# Mutating a nanobody against a Deinococcus pimensis CAP domain

The target is a CAP domain-containing protein from Deinococcus pimensis.

Target sequence: GGVTCPDGRGSAAARPLTSEPRLARAAQAQADFISSSGEVTHDGPDGSTPRDRAAVQGVKQGAVTEIVYLAQRPSVERAVTWWVHSDVHCAILADDRYDHAGVAVRRGPGGTAYVVVLGGPGE

Starting nanobody, numbered sequentially along the chain: QVQLQESGGGLVQPGGSLTLSCAASGYTFIRSITGWFRQAPGKENEGVAAINARDGSTTYADSVKGRFTISRDNAKDTVYLRMNSLKPEDTAIYYCASIVKSRDGSLAIEYWGQGTQVTVSS

This is the structural model for those sequences.
Amino acid sequence: GGVTCPDGRGSAAARPLTSEPRLARAAQAQADFISSSGEVTHDGPDGSTPRDRAAVQGVKQGAVTEIVYLAQRPSVERAVTWWVHSDVHCAILADDRYDHAGVAVRRGPGGTAYVVVLGGPGE
Amino acid sequence: QVQLQESGGGLVQPGGSLTLSCAASGYTFIRSITGWFRQAPGKENEGVAAINARDGSTTYADSVKGRFTISRDNAKDTVYLRMNSLKPEDTAIYYCASIVKSRDGSLAIEYWGQGTQVTVSS
């Protein structure tokens, strides 16, 4: 099953991530696809992976992962924000390989897509 | 295909009780969080209560704490909202929403039911 943080939601945000514009552009590309198509997948329309999309934006080293949320009822956007925020924070706490993030949110005919691309250039 | 079906709404007097049910079917992903949201006339949609399927933890809006209880029956894949001490301010359309996730948690979809009306009137 998925990872859930049962407590400390305020403290769940204690480990900061640095915003990374190139990862945000990768996230935007996938969010555009997901919100347009309604497909929930890590595969891009061209078959690209999250690693490939980050590399196109100039992030060629370090770990890369992607989290995708799709809400199929756009009229209730507040519900998506409420839930996705919690899940992203818990994912960060469960895995310390990542220190950078890019985020995108897009509305389209397939729904509202929230895509987070996490990266860790390593030490 | 995921389907969410709410039931249990209706007309009730102030101080009365209702229990709402949200039955789910058609999952190819794993149900993660299920919650209830409501929209009163002329107001924005608001979260009421949520329950995490994995550990059973719950969250409530301040306006319903102590009066509403969310619970689940995993065998029937059903989530309940027991509403006690109902007030006219609780009048709204109540929606069930659920997040389902891939096995590794990296893909999630939020599904919504069509809503059930709760009316609290003297």
């Amino acid at each position: 099953g998925g990872v859930t943080c049962p407590d400390g939601r305020g403290s769940a945000a204690a480990r900061p991530l640095t915003s990374e514009p190139r990862l945000a552009r990768a996230a935007q590309a996938q969010a555009d696809f997901i919100s347009s198509s309604g497909e929930v997948t890590h595969d891009g329309p061209d078959g690209s992976t999250p690693r490939d999309r980050a590399a196109v934006q100039g992030v060629k080293q370090g770990a890369v992962t992607e989290i995708v949320y799709l809400a199929q009822r756009p009229s209730v956007e507040r519900a998506v924000t409420w839930w996705v925020h919690s899940d992203v924070h818990c994912a960060i706490l469960a895995d310390d390989r990542y220190d950078h993030a890019g985020v995108a949110v897009r509305r389209g005919p397939g729904g509202t897509a929230y895509v987070v691309v996490l990266g860790g250039p390593g030490e | 295909q995921v389907q969410l079906q709410e039931s249990g709404g209706g007309l009730v007097q102030p101080g009365g009780s209702l229990t709402l049910s949200c039955a789910a079917s058609g999952y190819t992903f794993i149900r993660s969080i299920t919650g209830w949201f409501r929209q009163a006339p002329g107001k924005e949609n608001e979260g009421v209560a949520a329950i995490n399927a994995r550990d059973g933890s719950t969250t409530y809006a301040d306006s319903v704490k102590g009066r509403f209880t969310i619970s689940r029956d995993n065998a029937k894949d059903t989530v309940y909202l027991r509403m006690n001490s109902l007030k006219p301010e609780d009048t709204a359309i109540y929606y069930c929403a659920s997040i389902v996730k891939s096995r590794d948690g990296s893909l999630a979809i939020e599904y919504w039911g069509q809503g059930t009306q709760v009316t609290v009137s003297s």

All structures and outcomes here are computed predictions, and none has been measured in an experiment.

## p.Ile33Phe and p.Ser57Arg

In the binder, Ile33 of CDR1 rests against the target's Trp83, while Ser57 of CDR2 has no lasting contact. According to the prediction, the variant with p.Ile33Phe and p.Ser57Arg binds about as well as the starting design, which remains the running best.

Phe33 meets the same tryptophan and Arg57 finds no partner, so the larger side chains seem to add little.

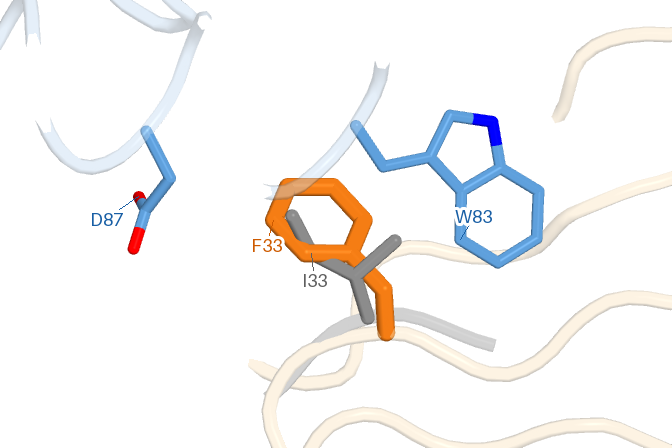
Close-up of p.Ile33Phe near target Trp83 and Asp87, with the old side chain in gray, the new one in orange and target residues in blue. In every panel, a dashed line is a polar contact in that particular model; a bond that most other predictions lack is treated as absent in the text.

## p.Leu107Tyr and p.Ile109Val

Leu107, in the binder's CDR3, nestles among the target's loop residues Val40, Thr41 and His42 and its strand residue Val68. Binder Ile109 also leans on Val40. Modeling suggests that, upon p.Leu107Tyr and p.Ile109Val, the binder loses much of its affinity.

No reliable binding arrangement emerges. Tyrosine may be too bulky for the leucine's niche, though the shorter valine could contribute too.

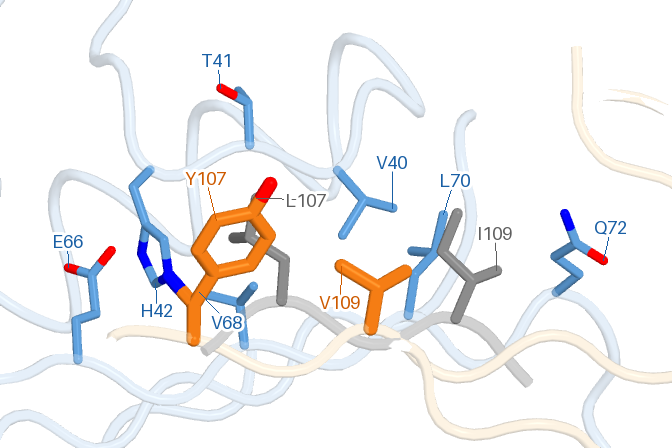
p.Leu107Tyr and p.Ile109Val, with target Val40, Thr41, His42 and Val68.

## p.Ile30Leu and p.Leu107Phe

This variant combines p.Ile30Leu, at a CDR1 position without a regular target partner, with p.Leu107Phe in the niche between the target's loop and strand. The prediction is that it probably binds far less strongly.

Its placement on the target is uncertain. Phenylalanine lacks tyrosine's hydroxyl, so the rigid ring itself may be the difficulty.

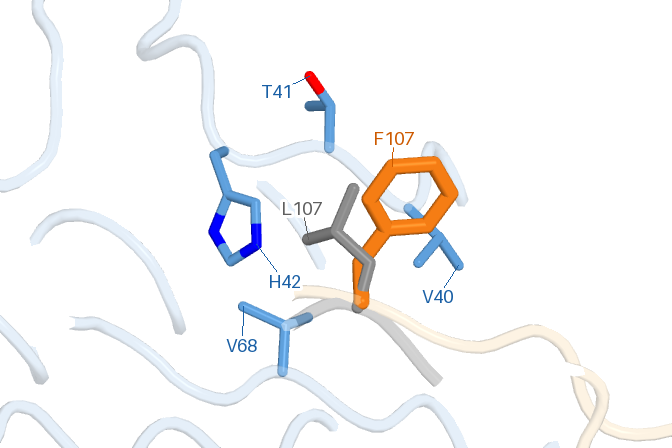
p.Leu107Phe beside target Val40, Thr41, His42 and Val68.

## p.Ala50Ile, p.Arg54Asn and p.Tyr111Asp

The binder's Ala50 and Arg54, both in CDR2, make no consistent contact, whereas its CDR3 residue Tyr111 lies against target Gln72. According to the prediction, the triple variant binds much worse than the running best.

The model cannot settle on a complex. Trading a broad ring for a small, charged aspartate could cost packing, but the CDR2 mutations may share the blame.

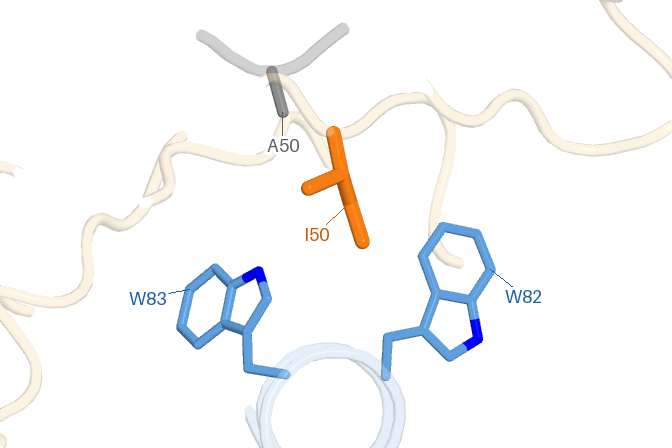
p.Ala50Ile, shown with target Trp82 and Trp83.

## p.Ile30Leu and p.Leu107Val

Here p.Ile30Leu returns alongside p.Leu107Val, which shortens the side chain touching target Val40, Thr41, His42 and Val68. Modeling suggests that the binder loses affinity.

Its position is again unresolved. Because p.Ile30Leu is shared with the phenylalanine variant, the milder loss suggests that a small side chain at 107 does less harm than a ring.

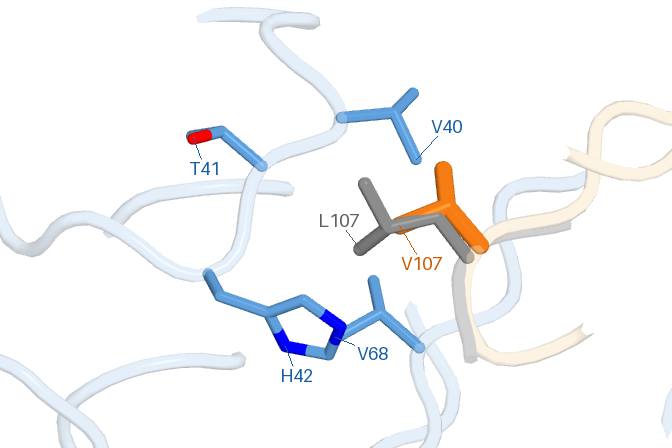
p.Leu107Val among target Val40, Thr41, His42 and Val68.

## p.Ile99Phe and p.Leu107Ile

In CDR3, p.Ile99Phe enlarges a residue with no stable target contact, and p.Leu107Ile reshapes the one that fills the niche by target Val40. The variant is expected to bind less strongly.

There is no dependable structure to inspect. Isoleucine matches leucine in size but branches closer to the backbone, so shape may matter at 107, although Phe99 could also be responsible.

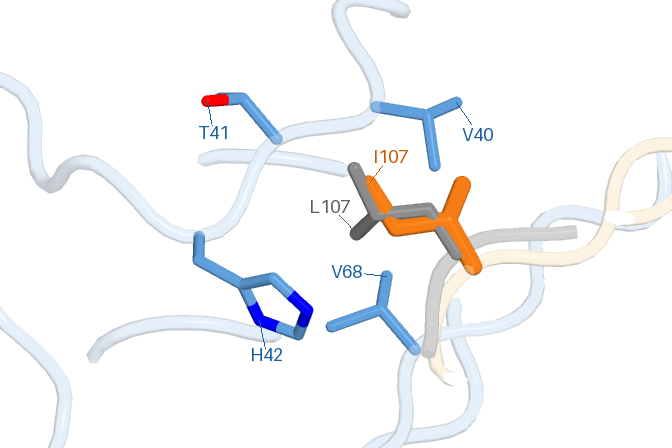
p.Leu107Ile next to target Val40, Thr41, His42 and Val68.

## p.Asp55Glu and p.Ala108Pro

Binder Asp55, in CDR2, has no persistent partner. Ala108, in CDR3, touches target Tyr69 and forms backbone hydrogen bonds with Val68 and Leu70, pairing with the target's strand. According to the prediction, the variant with p.Asp55Glu and p.Ala108Pro binds far worse than the running best.

It yields no trustworthy complex. Proline has no amide hydrogen to donate and restricts the backbone, so it likely disrupts the strand pairing.

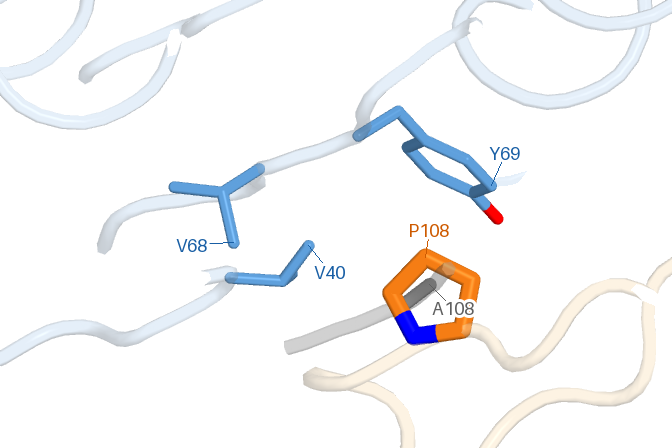
p.Ala108Pro with target Val40, Val68 and Tyr69.

## p.Leu107Phe and p.Ile109Met

The mutations p.Leu107Phe and p.Ile109Met replace both binder side chains that rest on target Val40. Modeling suggests a large loss of affinity.

The binding mode is left undetermined. Phe107 has now fared badly with two different companions, which points toward the ring more than the flexible methionine.

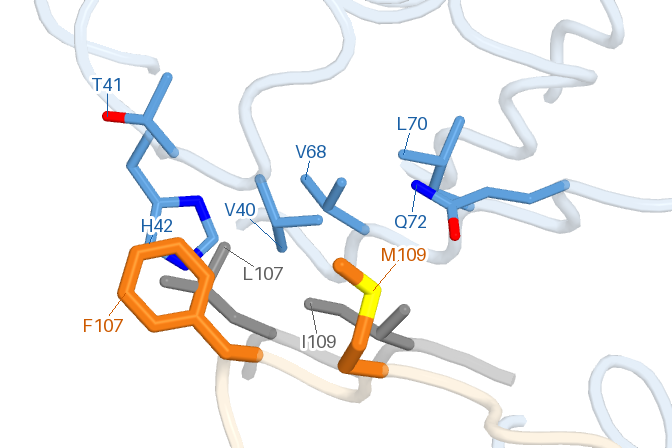
p.Leu107Phe and p.Ile109Met near target Val40, His42, Val68 and Leu70.

## p.Thr59Ser, p.Lys101Phe and p.Ala108Asp

Binder Thr59, in CDR2, makes no regular contact. In CDR3, Lys101 forms a salt bridge with target Asp87, and Ala108 pairs with the target's strand beside Tyr69. With all three replaced, the variant is expected to bind much less strongly.

The model offers no convincing placement. Phenylalanine cannot keep the salt bridge, and aspartate puts a charge against an aromatic surface; either could explain the loss.

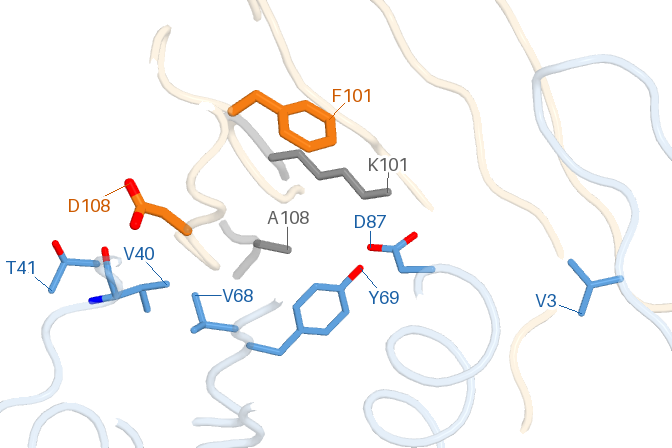
p.Ala108Asp and p.Lys101Phe, with target Val68, Tyr69 and Asp87.

## p.Ile99Leu and p.Ile109Lys

The binder's Ile99 has no firm hold on the target, and its Ile109 touches target Val40. According to the prediction, the variant with p.Ile99Leu and p.Ile109Lys binds better, and it becomes the running best.

The binder shifts on the target. Leu99 reaches target Tyr69 and Trp82, while Lys109 lies along Val40 and Leu70 and hydrogen-bonds to the backbone of Gly38. Lysine plausibly suits this spot because its carbon chain covers nonpolar surface while its tip reaches a polar partner. Either mutation, or both, may supply the gain.

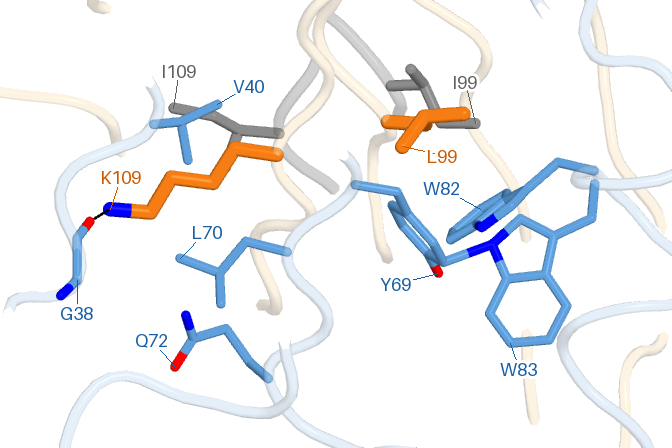
p.Ile109Lys and p.Ile99Leu, with target Gly38, Val40, Tyr69, Leu70 and Trp82.

## p.Gly35Gln, p.Leu107Ile and p.Ala108Leu

In the new running best, CDR1's Gly35 has no lasting contact, Leu107 occupies its usual niche, and Ala108 holds the target's strand through its backbone alone. Modeling suggests that, upon these three mutations, the binder loses affinity.

Gln35 gains contact with target Trp82 and Leu108 with Tyr69, but Ile107 misses Thr41, and binder Lys109 loses its bond to Gly38. A poorer fit along the target's loop may outweigh the additions.

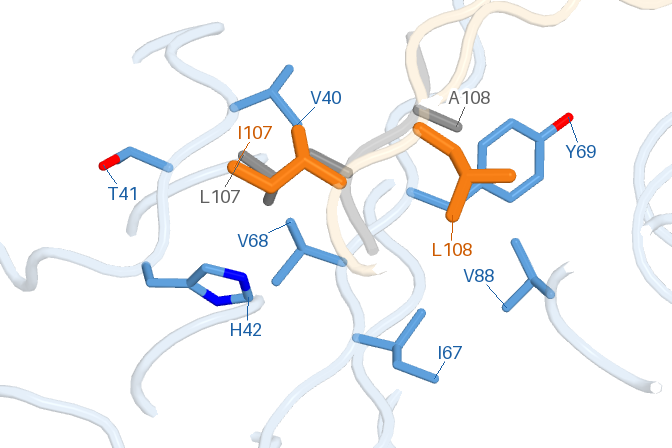
p.Ala108Leu and p.Leu107Ile near target Val40, Thr41, His42 and Tyr69.

## p.Arg31Asn, p.Ala53Leu and p.Leu99Val

Binder Arg31 in CDR1 and Ala53 in CDR2 lack stable contacts, while Leu99 touches target Tyr69 and Trp82. The triple variant is expected to bind about as strongly as the running best, which stays unchanged.

Asn31 and Leu53 find no partners. Val99 keeps Tyr69 but gives up Trp82, and binder Ala108 regains Tyr69. The contact between position 99 and Trp82 therefore looks dispensable.

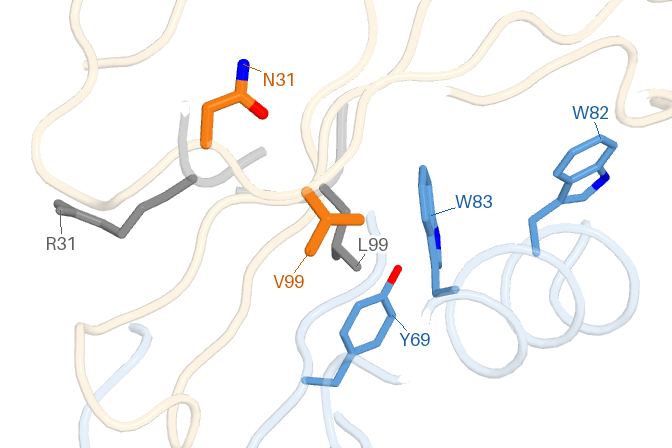
p.Leu99Val and p.Arg31Asn, with target Tyr69, Trp82 and Trp83.

## p.Ile33Met, p.Ser98Leu and p.Lys109Gly

Binder Ile33 now only grazes target Trp82 and His85, and CDR3's Ser98 brushes Trp82. Lys109 engages target Gly38, Val40 and Leu70. According to the prediction, replacing all three makes binding far worse than in the running best.

The binder moves, with Met33 skimming target Trp83, Leu98 holding nothing and Gly109 scarcely reaching Leu70. Losing lysine's packing and hydrogen bond is a likely cause, and glycine may also loosen CDR3.

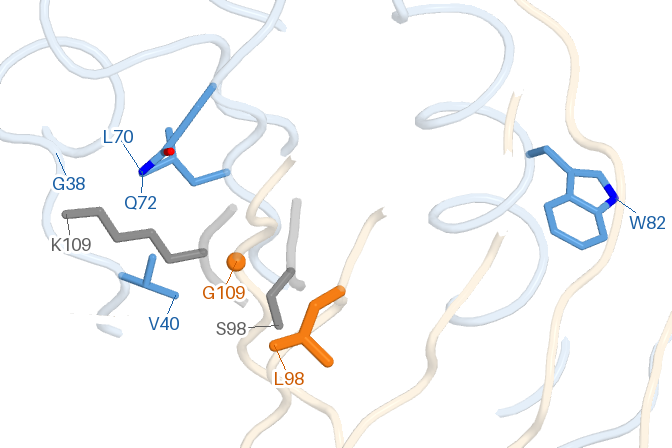
p.Lys109Gly and p.Ser98Leu, with target Gly38, Val40, Leu70 and Trp82.

## p.Leu99Val, p.Ser106Leu and p.Ala108Phe

In the binder's CDR3, Leu99 touches target Tyr69 and Trp82, and Ser106 hydrogen-bonds to His42. The backbones of Ser106 and Ala108 pair with the target's strand. Modeling suggests that, upon these three mutations, the binder gains affinity, making this the running best.

The strand pairing survives. Leu106 lies against target His42 and Ile67, Phe108 covers Ile67, Tyr69 and Val88, and Val99 keeps Tyr69. Binder Asp104 picks up a hydrogen bond to His42. Since p.Leu99Val appeared earlier in a neutral variant, the added nonpolar coverage at 106 and 108 is the likelier source of improvement.

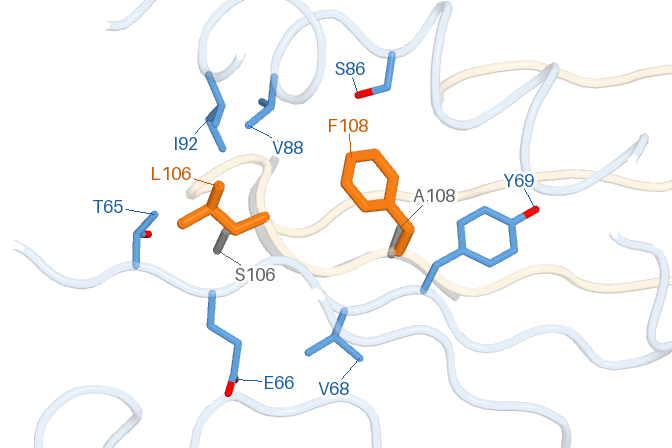
p.Ala108Phe and p.Ser106Leu, with target Val68, Tyr69 and Val88.

## p.Arg31Leu and p.Ala97Ile

Neither binder Arg31 nor Ala97, at the base of CDR3, consistently touches the target. With p.Arg31Leu and p.Ala97Ile, the variant is expected to bind more strongly, and it takes over as the running best.

Ile97 reaches Trp83 on the target's helix, while Leu31 remains without a partner. A larger hydrophobic side chain meeting the indole ring is the simplest explanation, though neither mutation is tested alone.

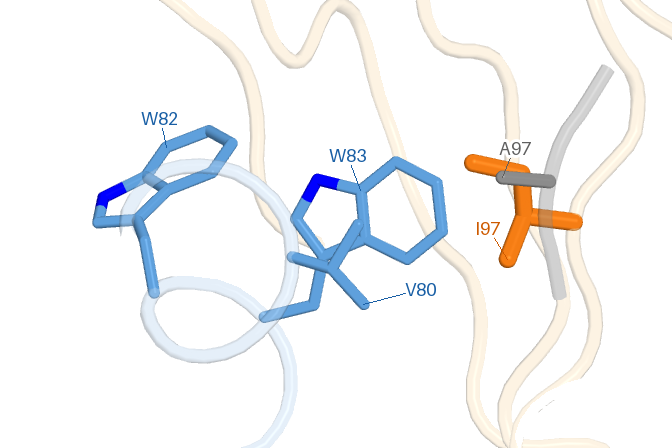
p.Ala97Ile beside target Val80, Trp82 and Trp83.

## p.Gly35Ser and p.Thr59Tyr

Binder Gly35 lightly touches target Trp83, and Thr59 just reaches Trp82. According to the prediction, the variant with p.Gly35Ser and p.Thr59Tyr binds worse than the running best.

Tyr59 settles against target Trp83, but Ser35 has no stable contact, and binder Phe108 loses a contact it had made with Asp87. These small changes do not clearly explain the decline.

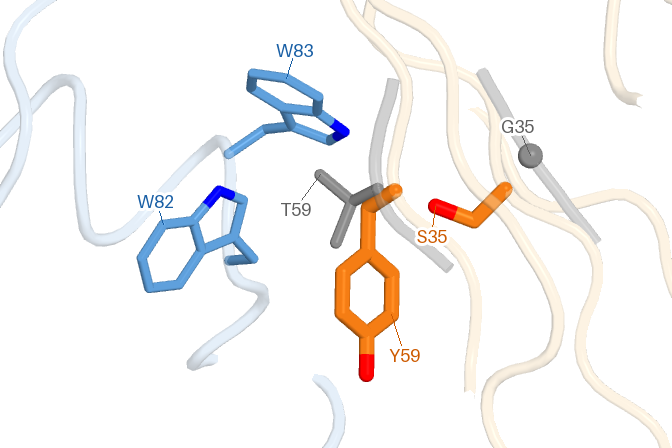
p.Thr59Tyr and p.Gly35Ser near target Trp82 and Trp83.

## p.Ile97Val and p.Leu107Trp

Binder Ile97 rests on target Trp83, and Leu107 still sits among Val40, Thr41, His42 and Val68. Modeling suggests that, upon p.Ile97Val and p.Leu107Trp, the binder loses much of its affinity.

Val97 falls short of Trp83, and Trp107 keeps only Val40 and Val68. The binder shifts: Leu106 gains a backbone hydrogen bond to target His42, but Asp104 loses its bond there, and both Lys101 and Phe108 let go of target Asp87. The bulky ring plausibly pushes CDR3 out of place.

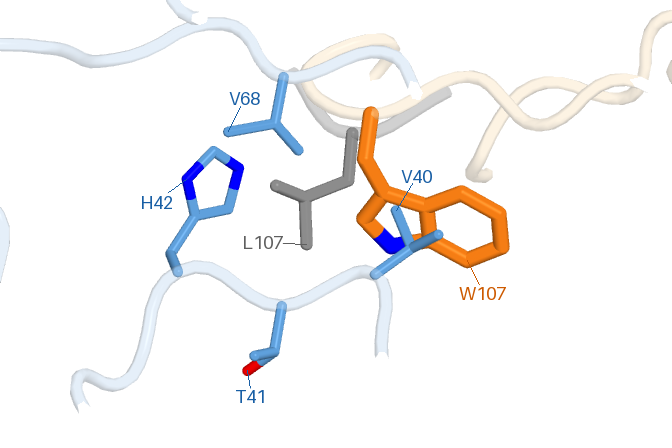
p.Leu107Trp with target Val40, Thr41, His42 and Val68.

## The resulting design

The best design overall carries p.Arg31Leu, p.Ala97Ile, p.Ile99Val, p.Ser106Leu, p.Ala108Phe and p.Ile109Lys. It is predicted to bind far better than the starting nanobody, with a confidently modeled interface.

Final sequence: QVQLQESGGGLVQPGGSLTLSCAASGYTFILSITGWFRQAPGKENEGVAAINARDGSTTYADSVKGRFTISRDNAKDTVYLRMNSLKPEDTAIYYCISVVKSRDGLLFKEYWGQGTQVTVSS

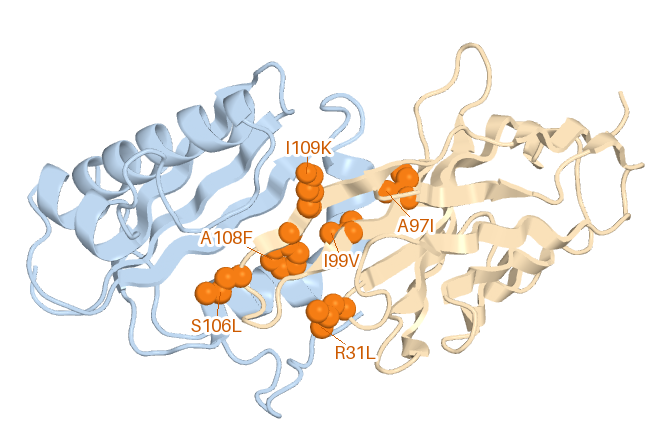
The whole final complex, with the target in pale blue, the binder in pale orange and side chains that differ from the start as orange spheres.

## What this target wants from a binder

The predictions favor a CDR3 that pairs with the target's strand, using the backbones of binder residues 106, 108 and 110 to bond with target Val68, Leu70 and neighboring Gln72. Framework Trp112 extends the contact to target Gln72 and Arg73.

Along the target's loop, they favor leucine at binder position 107, where every replacement comes in a losing variant, though always with other mutations. Lysine at 109 covers target Val40 and Leu70 and reaches Gly38, while Leu106 and Asp104 engage His42.

Toward the helix, they favor phenylalanine at binder position 108 over target Ile67, Tyr69 and Val88, a modest aliphatic residue at 99 against Tyr69, isoleucine at 97 against Trp83, and lysine at 101 opposite Asp87.

The changes to avoid, by these predictions, are aromatic rings at 107 above all, valine or isoleucine there, proline or aspartate at 108, and glycine at 109. An extra contact with the target's tryptophans does not by itself assure a predicted gain, so the CDR3 contacts are the ones to preserve first.